User: A phenylalanine sits on a strand of my target, just ahead of a proline flanked by closely spaced cysteines. The target is a bacterial toxin YqcG C-terminal domain-containing protein, and the binder is a nanobody.

Target: MLDHPESISGTNARGQLASRSSWRDQTVQGAWDQAVDAPQGGKFCPSCGTTVNVAPKSGIARDWDMSHNPSWTNRTFEPDIVRSAVIDDYNEGVMLECPQCNRSAGNNDSRFGGQ

Starting nanobody: QVQLVESGGGLVQAGGSLRLSCAASGRTSGINSMGWYRQAPGKQRELVAAIFANGGTRYGDFVKGRFTISRGNAKNTVYLQMNSLSVEDTAVYYCAALIFPPAPKPGPPEPFHLYWGQGTQVTVSS

This is the structural model for those sequences.
Amino acid sequence: MLDHPESISGTNARGQLASRSSWRDQTVQGAWDQAVDAPQGGKFCPSCGTTVNVAPKSGIARDWDMSHNPSWTNRTFEPDIVRSAVIDDYNEGVMLECPQCNRSAGNNDSRFGGQ
Amino acid sequence: QVQLVESGGGLVQAGGSLRLSCAASGRTSGINSMGWYRQAPGKQRELVAAIFANGGTRYGDFVKGRFTISRGNAKNTVYLQMNSLSVEDTAVYYCAALIFPPAPKPGPPEPFHLYWGQGTQVTVSS
């Protein structure tokens, strides 16, 4: 319960947040649904074309990651942003990506094209 | 808003070659992967070829090495080189782009989305 919804603490001097929020189920399902179907089943990772196979389901670990554009660490916030807006932002600008592509990129967003 | 415009289709004799081109215009930042699909009358649209952000490619099983997808230097153009064409390749060929724009600030978020061109007819005569 939030008695006093306030600006989120922990932004650094550049407005970045170290902490991460949680994914909404609908965000995860949306990323899966919008990814390109592989002909043999599953989805293609948009970055490398590797097939990922585990559709979102409660209690089932996925073989793919949610990726942010821009990456979460490259997003910046005003110190007075409320927590609900941070959670909304966390659940936007997202796509399905295989773990190797997501984790090897870190905060390098060049894989998203002509930035 | 992104517009995809295909070119290079037409009539070709069996055994011949065509090169399709697709150019994206408008808000082309965020183009992640591109590809080609085709649809013959009475059939479902099927993947021909896709090229991903890292340059990797995938092809439909029916391609059997005859087609090659490639991407222009600016990554907003994609090509399909089609060799050894047969009558079974007759279809409308559609360009597609998967666009993953950065989350806008301020403004409403934009989902990533698969955009389609208008299609270009390829007709292979025997």

How do they meet?

Advisor: That phenylalanine, target F44, begins a stretch running to G49 that the binder's CDR2 lies against. CDR3 reaches target Q34, N69 and E92 to M95. Numbering is sequential along each chain, with no antibody scheme. All structures and outcomes here are predictions, so experiments might show something different.

User: Would you expect A53N in the binder to destabilise the complex?

Advisor: Yes, it is likely to be greatly destabilised. In CDR2, A53 rests on target S47 and makes backbone hydrogen bonds with P46 and S47. The mutant has no reliable pose, perhaps because asparagine is too large for so close an approach.

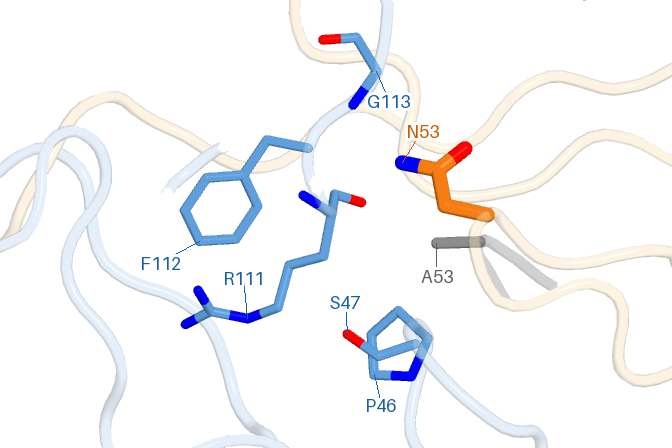
A53N overlaid on the earlier pose, with the old side chain gray, the new one orange and target residues, including P46 and S47, blue. Only one of the repeated predictions is pictured each time, with dashes for its possible hydrogen bonds; some don't hold up in repeat predictions, and the text doesn't count them.

User: How would you describe the impact of F52Y on binding?

Advisor: Strongly negative, by prediction. F52 in CDR2 nestles against target F44, P46, C48 and G49. With tyrosine, the binder cannot be placed confidently, suggesting that this niche does not accommodate an added hydroxyl.

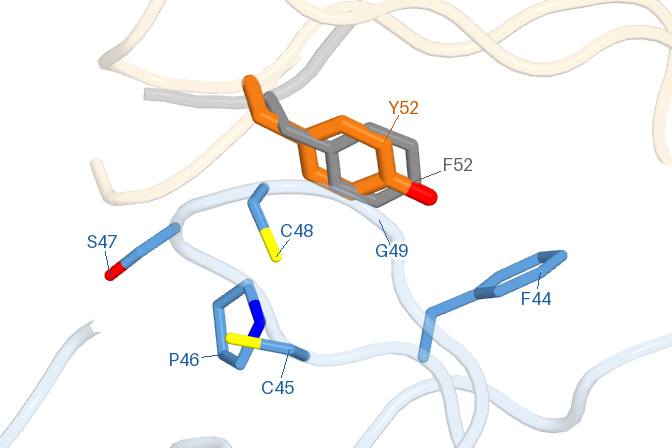
F52Y overlaid on the earlier pose, beside target F44 to G49.

User: Does M34A compromise binding relative to the starting design?

Advisor: No, it is a predicted improvement and is carried forward. Neither side chain at this CDR1 position steadily touches the target, but the pose shifts. Binder S33 replaces N32 against target P46, binder L114 gains packing and a backbone hydrogen bond with target Q34, and binder F100 loses its hydrogen bond to target N69. The benefit seems indirect, possibly from the loops settling differently.

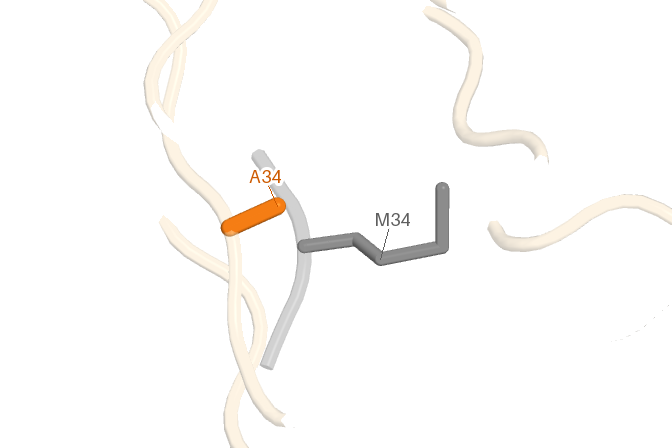
M34A, with no target residue near enough to draw.

User: Is the binder's F112V mutant predicted to improve on the best design so far?

Advisor: No, it is roughly equal, so phenylalanine stays. The CDR3 ring lies on target V94 and M95, whereas valine touches G93. That nearby contact may compensate.

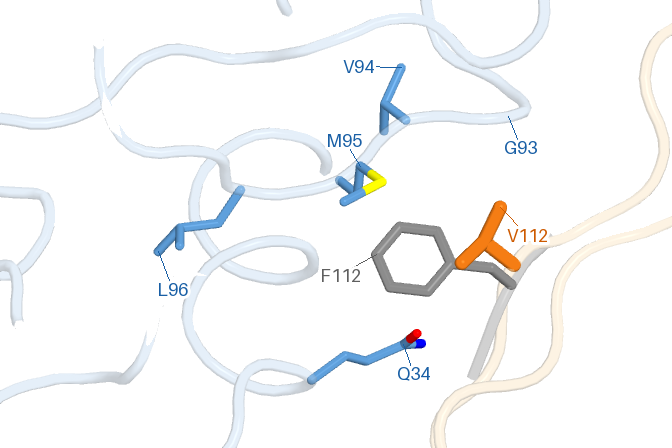
Binder F112V beside target G93, V94 and M95.

User: Would you expect F100R to destabilise the complex?

Advisor: No, predicted stability is about the same, and the mutation is not kept. F100 in CDR3 leans on target N69, M95 and F112, while arginine hydrogen-bonds to N69. A polar contact may offset the lost packing.

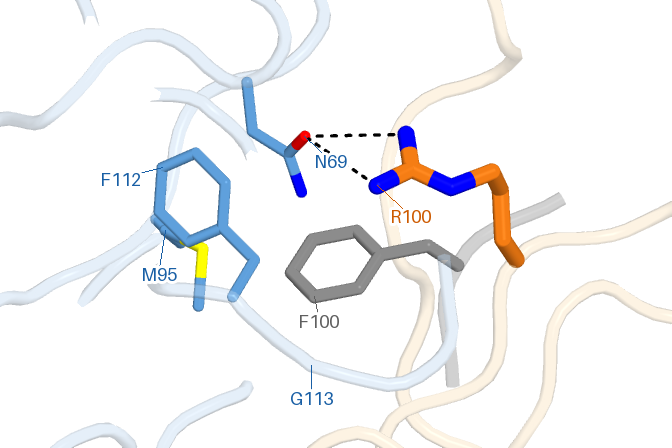
F100R with target N69, M95 and F112.

User: What impact does P108Y have on binding?

Advisor: A negligible one is expected, so proline remains. This CDR3 position has no steady target contact, and tyrosine only grazes target P70, probably burying little surface.

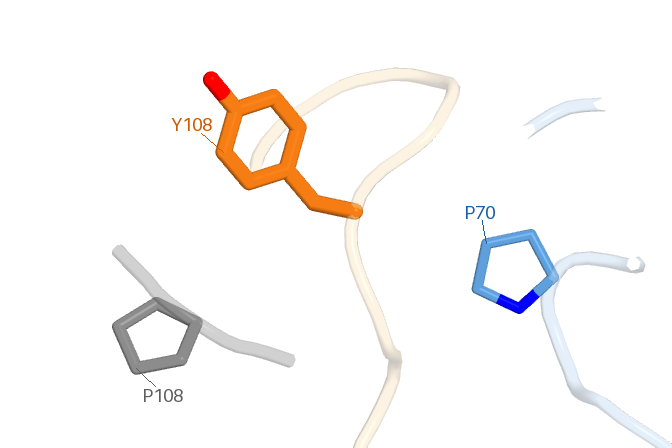
P108Y near target P70, with the old binder overlaid on the new pose.

User: Does L114K compromise binding relative to the best design so far?

Advisor: No, it improves predicted binding and joins M34A. L114 in CDR3 touches target Q34 and V36, with a backbone hydrogen bond to Q34. Lysine still lies along Q34 and hydrogen-bonds to the backbone of target A35, while binder L98 and F112 gain contacts with Q34. Its long stem and polar tip plausibly suit this edge, despite the like charge of target K43 nearby.

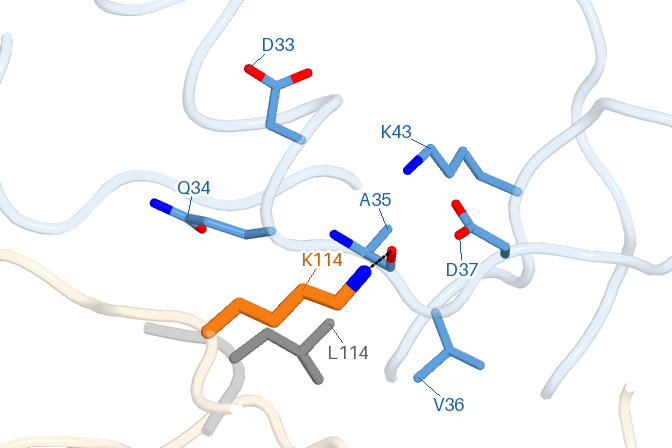
L114K with target D33 to D37 and K43.

User: Is R58Y predicted to be an improvement?

Advisor: No, it is about level and is left out. R58 in CDR2 touches target F44 and hydrogen-bonds to the G49 backbone. Tyrosine gives up that bond and lies against target P39 and F44, apparently an even trade.

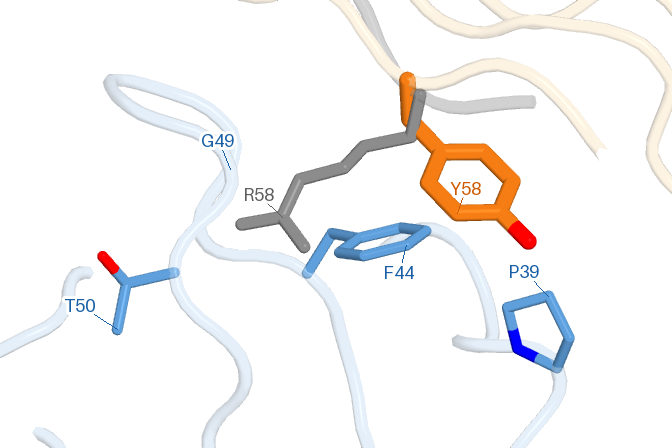
R58Y with target P39, F44 and G49.

User: Would P109V destabilise the complex?

Advisor: No, computed stability hardly changes, and proline is retained. P109 in CDR3 sits against target R75 and E92. Valine, similarly small and nonpolar, keeps both and adds P70 without evident benefit.

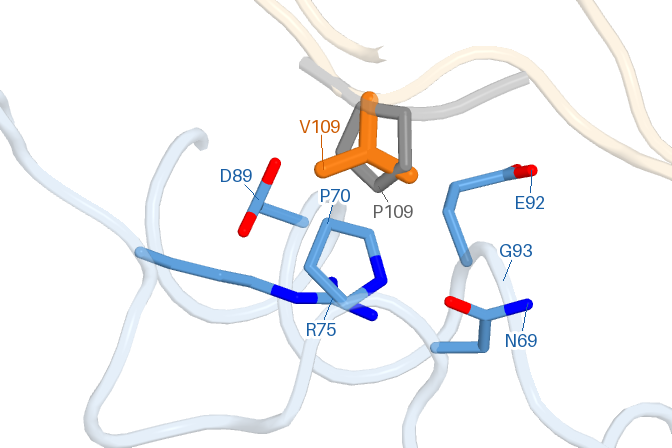
P109V with target P70, R75 and E92.

User: How would you describe the impact of F100L?

Advisor: Positive, by prediction, so it joins M34A and L114K. The ring rests on target M95 and F112, whereas leucine only brushes these, N69 and G113. Binder P109 also gains a contact with target D89. The lighter local contacts do not explain the gain, though a smaller side chain might let CDR3 settle better.

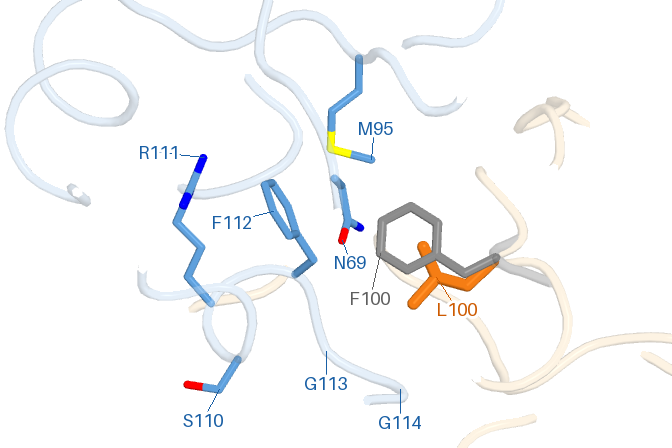
F100L with target N69, M95, F112 and G113.

User: Does A96I compromise binding?

Advisor: Yes, predicted binding is worse than in the best design so far. A96, at the base of CDR3, has no steady target contact, and isoleucine just reaches target V36. Binder Y37 shifts its packing from target D37 to V36, and binder A50 leaves target F44. Binder K114 also loses a salt bridge it now has with target D37. The extra bulk may disturb its neighbours.

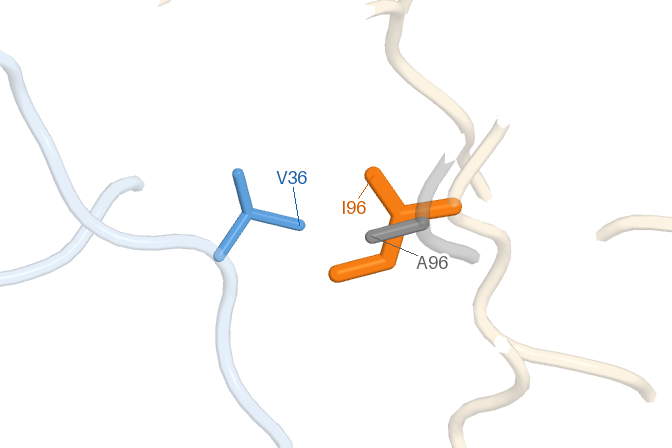
A96I beside target V36.

User: Is the binder's F112S mutant predicted to be an improvement?

Advisor: No, it is roughly equal and is not adopted. Serine keeps the backbone hydrogen bond to target Q34 but loses the ring's contacts with target N69, G93, V94 and M95. Together with the valine mutant, this suggests that the ring contributes less than its contacts imply.

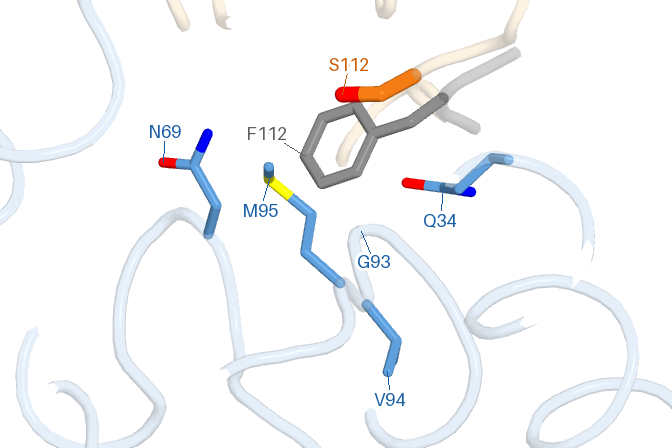
Binder F112S with target Q34, N69 and G93 to M95.

User: Would you expect L100I to destabilise the complex?

Advisor: Yes, the modelled complex is less stable, so leucine stays. Isoleucine presses on target G113 in place of leucine's light, scattered contacts. Binder L98 loses target Q34, and binder F112 moves off target G93 and V94 towards target F112. Branching next to the backbone may reposition CDR3 unfavourably.

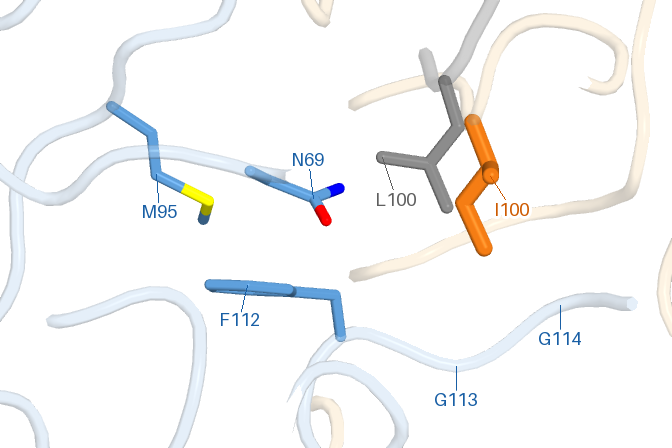
L100I with target N69, M95, F112 and G113.

User: What is the impact of F52L on binding?

Advisor: It is predicted to be severely negative. Leucine still touches target F44, P46 and G49 but misses C48. Binder N54 also loses target C48, and its hydrogen bonding to S47 changes. Hydrophobicity alone seems insufficient without the flat ring.

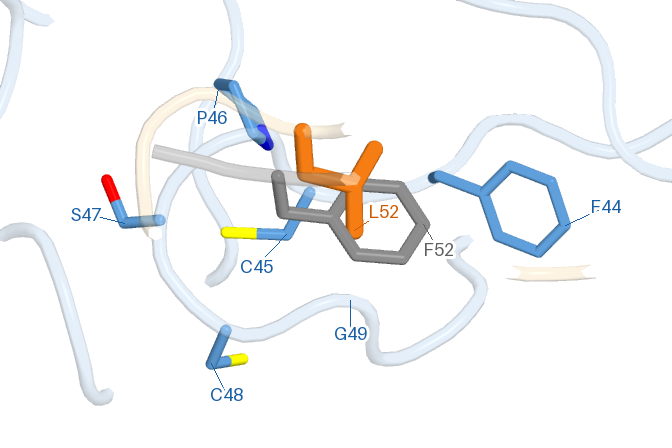
F52L with target F44, P46, C48 and G49.

User: Does F52T compromise binding relative to the best design so far?

Advisor: Yes, a large loss is predicted. Threonine keeps target P46 and G49 but reaches neither F44 nor C48, and binder L98 loses target P46. A short, polar side chain probably leaves the niche underfilled.

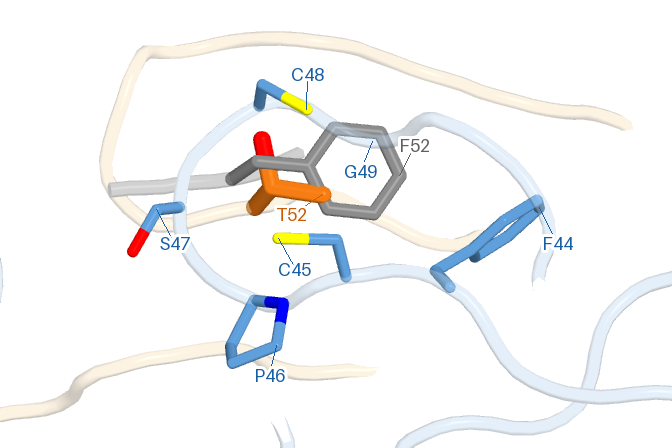
F52T beside target F44 to G49.

User: Is P108A predicted to be an improvement?

Advisor: No, it is about equal and is not kept. P108 now skims target D89, and alanine makes no steady contact. As with tyrosine, the side chain here appears to matter little.

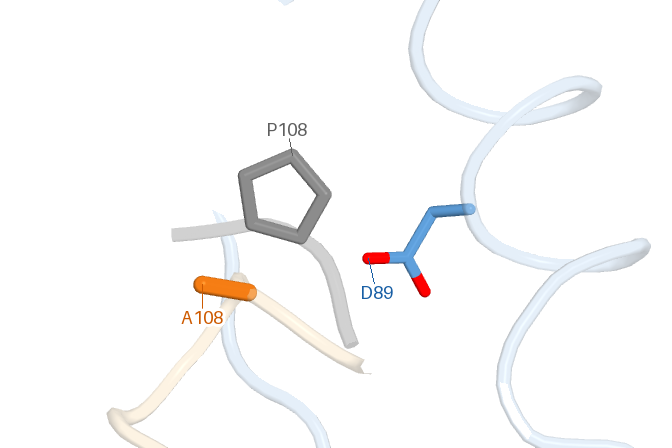
P108A near target D89.

User: Which design is best overall?

Advisor: The mutant carrying M34A, F100L and L114K, which has a confidently modelled interface and is predicted to be far better than the start.

Its sequence: QVQLVESGGGLVQAGGSLRLSCAASGRTSGINSAGWYRQAPGKQRELVAAIFANGGTRYGDFVKGRFTISRGNAKNTVYLQMNSLSVEDTAVYYCAALILPPAPKPGPPEPFHKYWGQGTQVTVSS

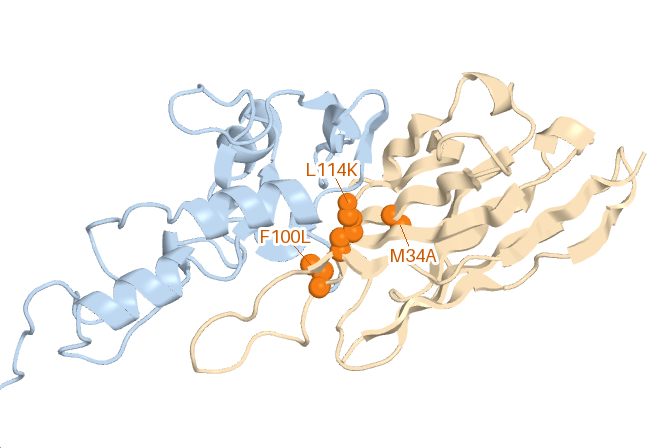
The whole final complex, with the target pale blue, the binder pale orange and the M34A, F100L and L114K side chains as orange spheres.

User: What does this target want from a binder?

Advisor: The predictions favour phenylalanine at binder position 52, fitted against target F44, P46, C48 and G49. Beside it, a small A53 and its neighbour N54 pair their backbones with target P46 and S47. In CDR3, they favour leucine at 100 and lysine at 114, which reaches the backbone of target D33 and A35 and the charge of D37. Alanine is preferred at binder positions 34 and 96, although neither steadily touches the target.

Binder positions 58, 108, 109 and 112 tolerate the replacements tried. The predictions argue against a hydroxylated ring or a smaller side chain at 52, asparagine at 53, and isoleucine at 96 or 100.